The target is a DUF1878 domain-containing protein from Bacillaceae.

Target sequence: MENKGYDTEMLAFHVRLLSQMSRADHYPFMKMILEKGLKEEEYQEVLFLLHTLHNKYEDQKEEGLLDYTSLLIHFAGMLNMKLHPDDTIEALRKEGMYVELMEEFKQIIIKDRYVETRFPVKAR

Starting nanobody, numbered sequentially along the chain: DVQLVESGGGLVQPGGSLRLSCAASESIAGIIFLAWYRQGPGEQRELVAVIDNFGISAYADSVKGRFTISRDNAKNMVYLLMSNLRPEDTAVYYCNRDSSGPWGQGTQVTVSS

Computed backbone of the complex, before any changes:
């Protein structure tokens, strides 16, 4: 059974048109999903990861923990490889998704970047 | 804050189906994420499914392909359609936006032969 109503090229063109018509600065994370070409399954995995980490954050905060570096390591290690952790954190913050957790992540990264700037580690 | 009341649990046989409902005290249209959680005997509460305001849903691996979360913003309802139920799905099921808010009483689902 084959549906000839839409082909892949027509859908891609229509998505580009919708992306150009949208207020993409209002939805920077969704724009990133479109631009990096995440499949629906890949987006779903990112969504589940984020909500899992958010719930862990809320639980740890309730318990009085102040250091969330382990959650950031989990986020960066499990995040879909098409997405850059820093860009994703900023996009989520601007879109209003998981804002408190993303702010914690940003603060950890800022501290690490200061250390790396003074004592740079050569990447290969 | 919004109160979420779970219902629809019960006793079902393996392979059976059940639909859980979650009634909100206020409009859910502005709530970005709504989710179902479950807590089995002697286990920690775990995320089962989450749905965003665009209607995109995600699932734990253990229920993927068997469970469907949905939301009806007009009726202020969240649903969990469970099919092909297994004994390991036995748990108290909770609806919430995240773990920071108060938890309701939940609704018991028991899957036994």

All structures and binding effects described here are computed predictions, and none has been measured.

## Positions 57, 59 and 98

What happens with S57D, Y59W and D98T? The combination is predicted to be highly damaging. In the starting binder, Ser57 makes a backbone hydrogen bond to target Gln44, Tyr59 grazes target Phe48, and Asp98 hydrogen-bonds to target His54. The variant has no reliable pose, so the cause is unclear.

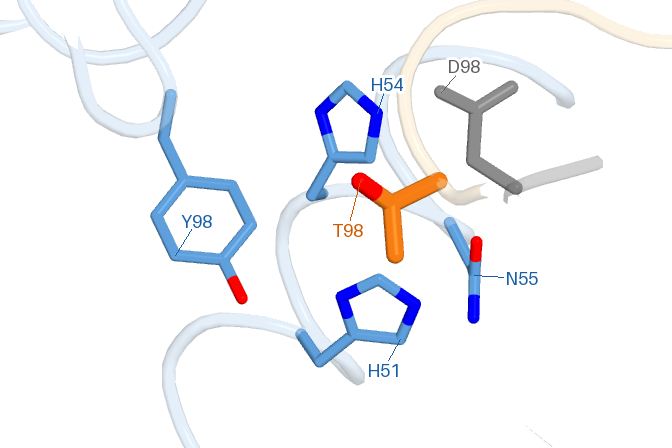
D98T overlaid on the earlier pose near target His54 and Asn55, with the old side chain gray, the new one orange and target residues blue. The close-ups each come from a single predicted structure, whose polar contacts are dashed; some don't hold up in repeat predictions, and the text doesn't count them.

## Positions 57, 99 and 100

How do S57T, S99D and S100G fare? They score far below the starting design. Binder Ser99 had hydrogen-bonded to target Asn55, and Ser100 had rested against target Glu58. An aspartate near that acid might be repelled, but no dependable pose emerges to check this.

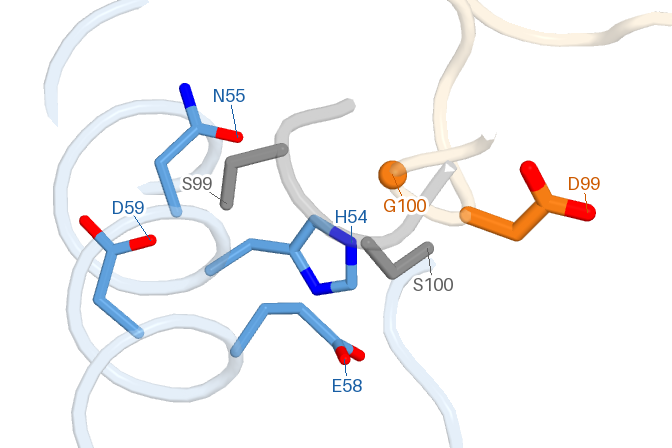
S99D and S100G overlaid on the earlier pose near target Asn55 and Glu58.

## Position 54

What does F54H do alone? It is predicted to be tolerated, scoring about level with the start, and is not kept. In CDR2, Phe54 lies against target Tyr27 and Met30, whereas histidine finds no steady partner. Binder Asp52 also loses its hydrogen bond to target Tyr43. The phenyl ring's contacts seem dispensable.

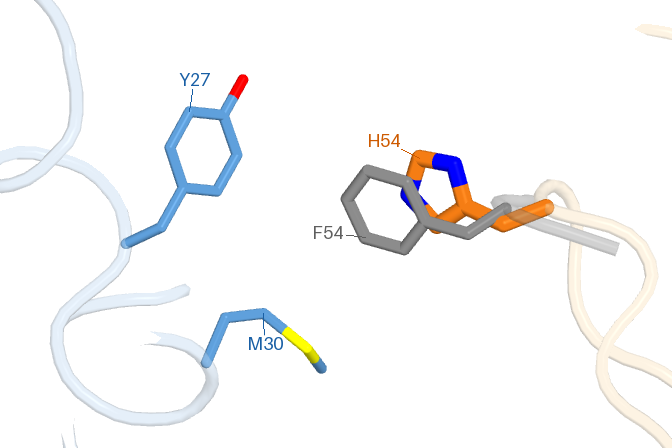
F54H beside target Tyr27 and Met30.

## Positions 33, 56 and 57

And F33A with I56V and S57T? This set is predicted to be advantageous and becomes the current lead. In CDR1, Phe33 had pressed against target Leu47, His51, Met97 and Tyr98, while alanine only brushes three of them. Binder Val56 still meets target Tyr43, and Thr57 keeps the backbone bond to target Gln44.

Some contacts elsewhere disappear, but binder Ala35 and Tyr37 now pack against target His51, and Arg45 gains a hydrogen bond to target Asn55. Removing the ring may let the surfaces settle differently, though no single change can take the credit.

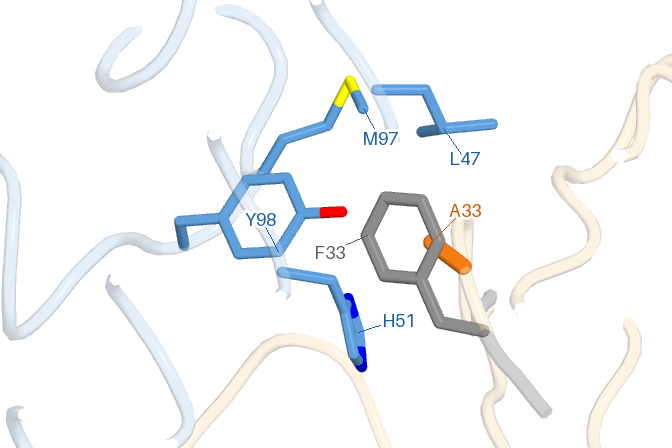
F33A among target Leu47, His51, Met97 and Tyr98.

## Positions 50, 56 and 98

Where do V50P, V56I and D98E leave the design? Far below the current lead. Binder Pro50 retains valine's contacts with target Leu47, Phe48 and His51, and Ile56 reaches beyond target Tyr43 to Glu40 and Gln44. However, binder Asp98, which in the lead shares a backbone hydrogen bond with target Tyr98, loses it as glutamate. That loss could contribute, as could proline straining a beta strand.

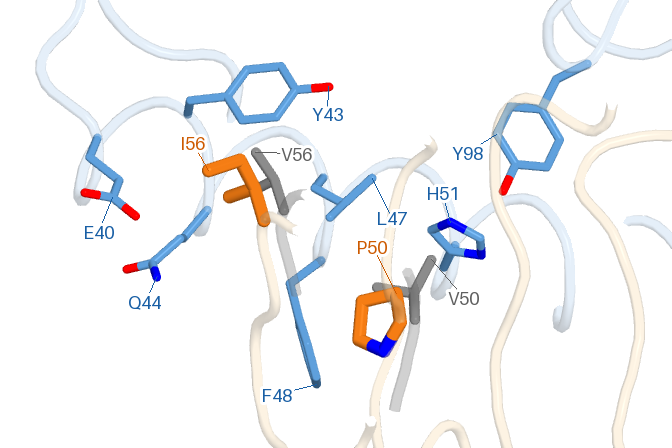
V50P and V56I near target Tyr43, Leu47, Phe48 and His51.

## Positions 35, 56 and 57

What comes of A35T, V56T and T57S? They are predicted to destabilize the complex severely, and no trustworthy pose remains. Threonine adds bulk where binder Ala35 meets target His51, and polarity where Val56 meets target Tyr43. Either might be costly. Serine at 57 has already supported the backbone bond to target Gln44, making it a less obvious suspect.

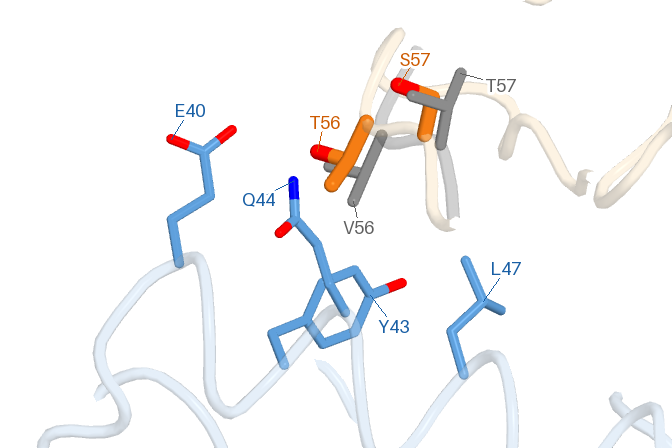
V56T and T57S near target Tyr43 and Gln44.

## Positions 50, 58 and 100

How does the complex respond to V50W, A58G and S100F? The prediction is heavy damage, with no credible pose. Tryptophan may crowd target Leu47, Phe48 and His51, while glycine removes the binder's Ala58 methyl group beside target Gln44 and Phe48. Phenylalanine cannot supply the side-chain hydrogen bonding of binder Ser100, which in the lead bonds to target Glu58 and Lys61.

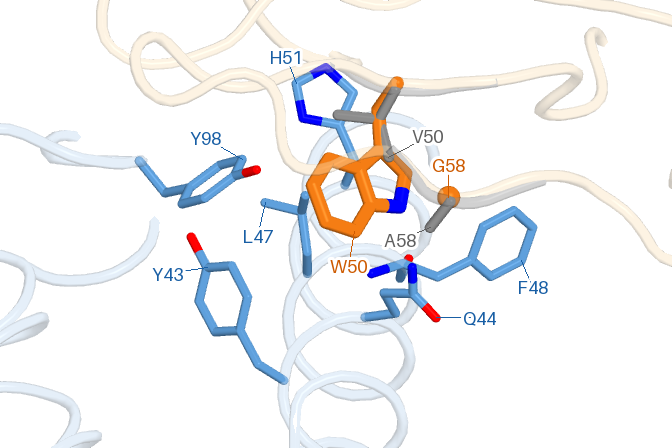
V50W and A58G overlaid on the earlier pose near target Gln44, Leu47, Phe48 and His51.

## Positions 32, 52 and 56

What about I32K, D52N and V56I? The variant scores well below the current lead. Binder Lys32 trades isoleucine's packing on target Glu95 and Met97 for a hydrogen bond to the Glu95 backbone and contact with Gly96. Binder Asn52 still hydrogen-bonds to target Tyr43 but stops packing against it, while Ile56 keeps touching that ring. Farther away, binder Arg45 loses its bonds to target Asn55. These modest shifts do not single out a cause.

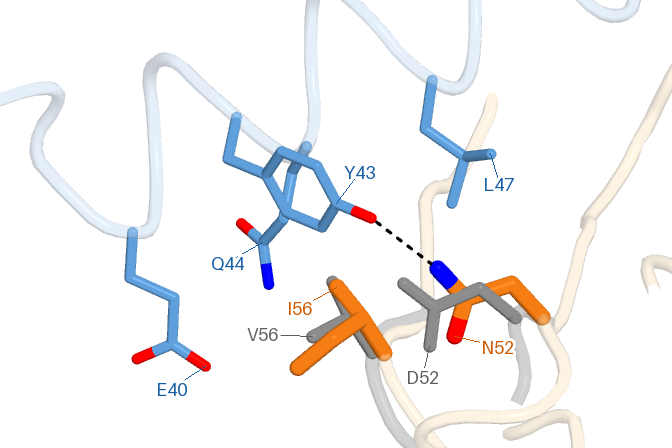
V56I and D52N near target Tyr43 and Leu47.

## Position 98

What is the effect of D98Q? On its own, it is predicted to be strongly damaging. In CDR3, glutamine still packs against target Tyr98, but aspartate's backbone bond to that residue gives way to one with target His54. Binder Tyr37 also loses its packing on target His51. Since glutamate appeared in a poor variant too, aspartate's short reach may matter as well as its charge.

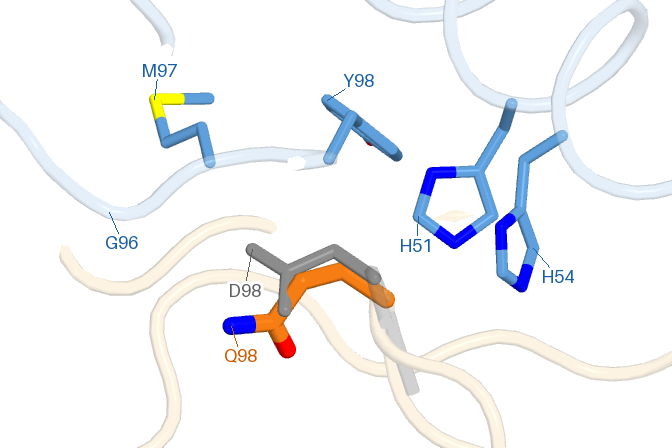
D98Q near target His51, His54 and Tyr98.

## Positions 30, 32 and 54

How do G30S, I32K and F54H play out? Together they are predicted to stabilize the complex, and this variant becomes the current lead. Binder position 30 has no steady target contact before or after, and binder His54 keeps phenylalanine's contact with target Met30. Lys32 adds a hydrogen bond to the target Glu95 backbone while preserving isoleucine's packing on Met97.

Lysine's long carbon chain and charged tip plausibly suit that loop edge. Still, I32K also featured in a much poorer variant, and its own contribution is unresolved.

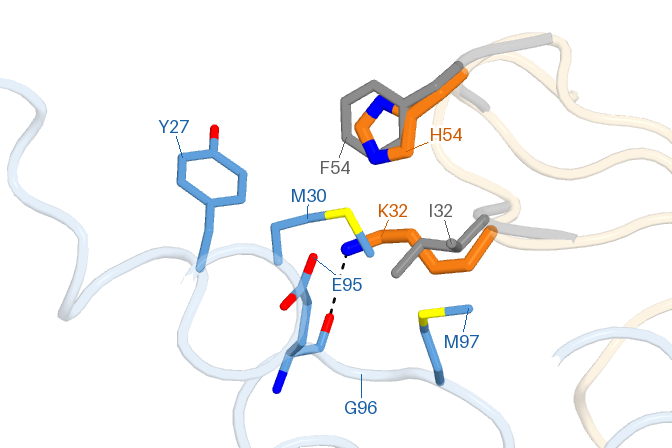
I32K and F54H near target Met30, Glu95 and Met97.

## Position 98 again

What does D98W bring? A steep drop below the current lead. Binder Asp98 had nestled against target Tyr98, and with tryptophan no convincing pose forms. The large ring probably does not fit, consistent with a site that prefers a short, polar side chain.

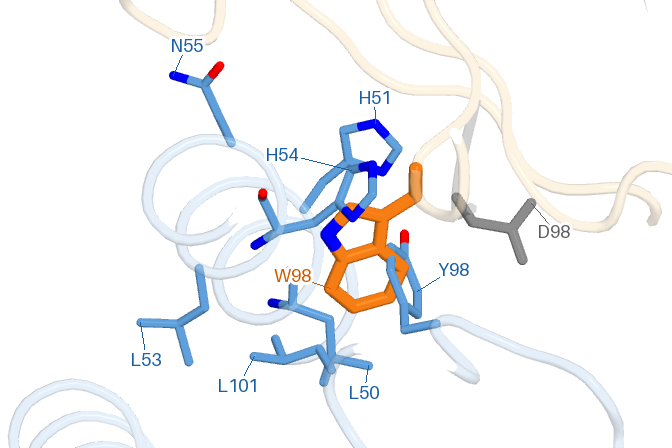
D98W overlaid on the earlier pose near target His51, His54 and Tyr98.

## Position 50

How does V50M fare alone? It is predicted to destabilize the complex greatly. Methionine keeps valine's contacts with target Leu47 and His51 but loses Phe48, and the binder shifts. Binder Ala35 leaves target His51, while Lys32 gives up target Glu95 and Met97 for a bond to the Gly96 backbone. Valine's compact, branched shape seems to matter beyond its hydrophobicity.

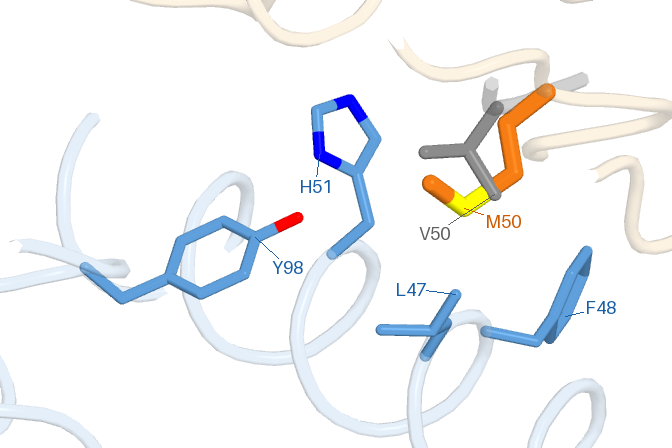
V50M beside target Leu47, Phe48 and His51.

## Position 97

And R97T? This change is predicted to be advantageous and joins the current lead. Like arginine, the CDR3 threonine hydrogen-bonds to target His54 through its backbone, so the differences lie elsewhere. Binder Ala33 now packs on target Tyr98, Arg45 forms a salt bridge with target Glu62, and Asn96 hydrogen-bonds to target His51. Binder Tyr37 loses its contacts with target His51 and Asn55. The smaller side chain may help by letting its neighbors reposition.

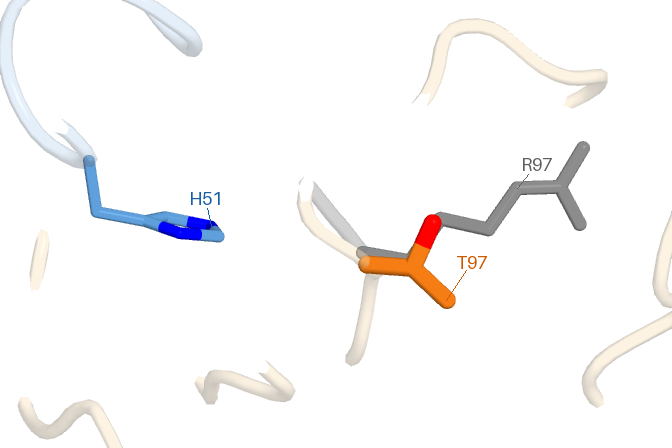
R97T near target His51.

## Positions 50, 98 and 100

What follows from V50M, D98G and S100G? The variant scores far below the current lead and has no reliable pose. V50M was already predicted to be damaging alone. The glycines also strip away binder side chains that meet target Tyr98, Glu58 and Lys61, and may loosen CDR3.

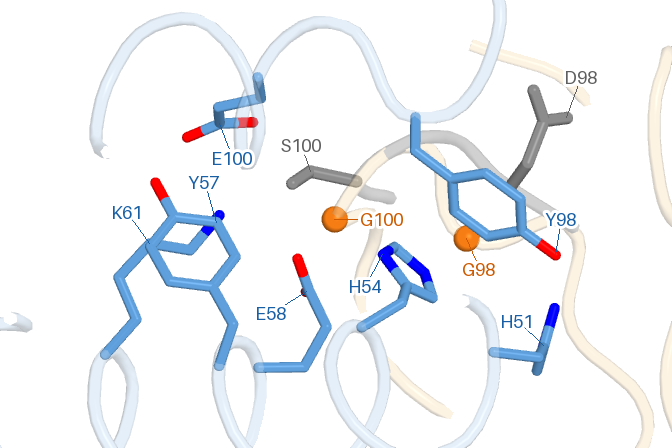
D98G and S100G overlaid on the earlier pose near target Glu58, Lys61 and Tyr98.

## Positions 32, 56 and 100

What do K32I, V56L and S100G do? They are predicted to be very damaging, and the binder adopts a different pose. Binder position 32 moves from target Glu95 and Met97 to Tyr114, and position 56 from target Tyr43 to Asp86, Lys106, Ile109 and Ile110. Gly100 has no steady partner. Losing the lysine and serine hydrogen bonds may help unseat the original arrangement.

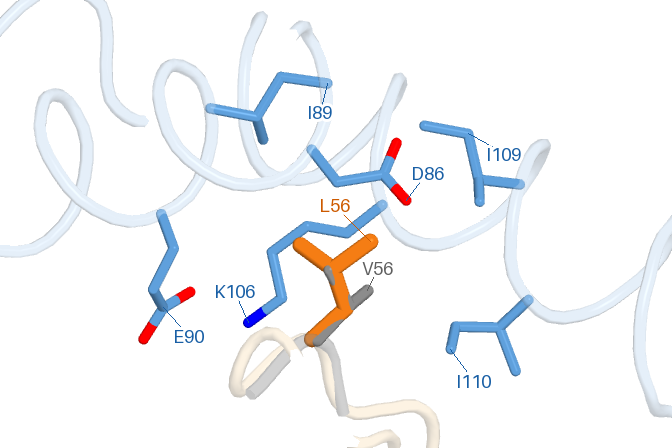
V56L near target Asp86, Lys106, Ile109 and Ile110, with the old binder overlaid on the new pose.

## Positions 50, 52 and 59

How about V50L, D52S and Y59K? These score far below the current lead. Binder Leu50 touches the same target residues as valine, and position 59 still only skims target Phe48. Ser52, however, loses aspartate's hydrogen bond to target Tyr43 and most of its packing. The salt bridge from binder Arg45 to target Glu62 also goes. Serine may be too short, although a longer side chain at 50 could also contribute.

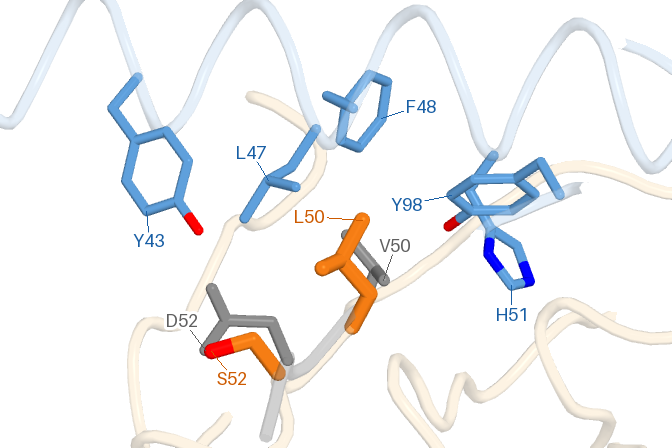
V50L and D52S near target Tyr43, Leu47, Phe48 and His51.

## Positions 32, 54 and 100

What is the outcome of K32N, H54D and S100G? They are predicted to destabilize the complex sharply, leaving no dependable pose. Asparagine may fall short of the target Glu95 backbone, aspartate puts a charge beside hydrophobic target Met30, and glycine removes the hydroxyl facing target Glu58 and Lys61. Their effects cannot be separated.

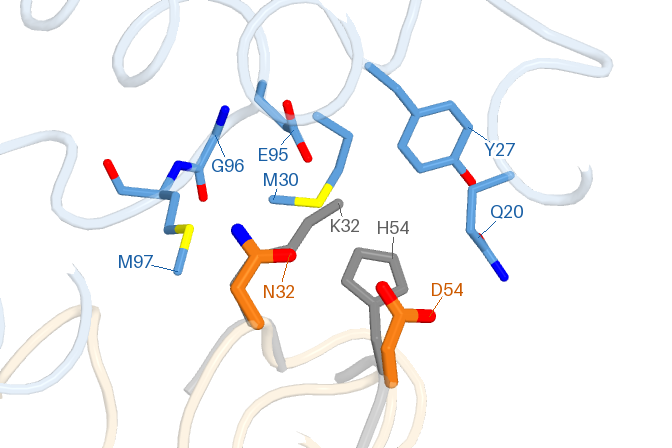
H54D and K32N overlaid on the earlier pose near target Met30, Glu95 and Met97.

## What this target wants

The best design carries G30S, I32K, F33A, F54H, I56V, S57T and R97T. It scores far above the start, with a confidently predicted interface.

Final nanobody: DVQLVESGGGLVQPGGSLRLSCAASESIASIKALAWYRQGPGEQRELVAVIDNHGVTAYADSVKGRFTISRDNAKNMVYLLMSNLRPEDTAVYYCNTDSSGPWGQGTQVTVSS

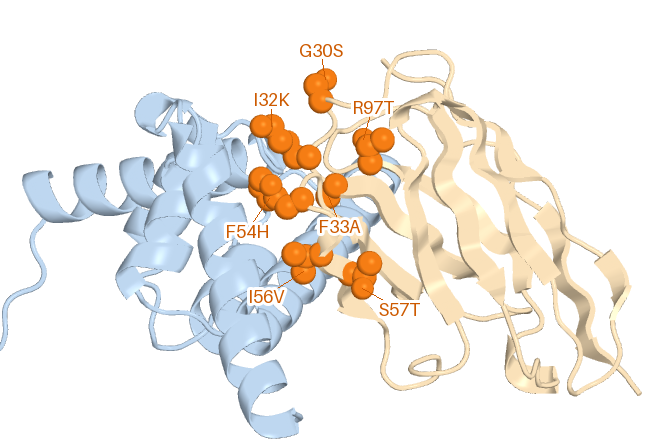
The whole final complex, with the target pale blue, the binder pale orange and side chains that differ from the start as orange spheres.

The predictions favor compact side chains against the target helix bearing Tyr43, Leu47, Phe48 and His51. Binder Val50 has the clearest support, alongside Ala35, Val56 and Ala58, with Ala33 against nearby target Tyr98. Binder framework residues Leu47 and Ala60 help cover target Phe48.

Around that core, they favor well-placed polar groups. Binder Asp52 bonds to target Tyr43, Lys32 to the target Glu95 backbone, Asn96 to target His51 and Asn55, and Ser100 to target Glu58 and Lys61. Binder Arg45 pairs with target Asp59 and Glu62. Binder Thr57 and Thr97 bond through their backbones, and threonine is preferred to arginine at 97. Binder position 54 accepts either phenylalanine or histidine.

Above all, the predictions argue against replacing binder Val50 or Asp98, the short acid beside target Tyr98. Every variant that altered either scored far lower, including single changes at both. Replacing binder Asp52 or Ser100 also looks risky, though that evidence comes only from combined changes.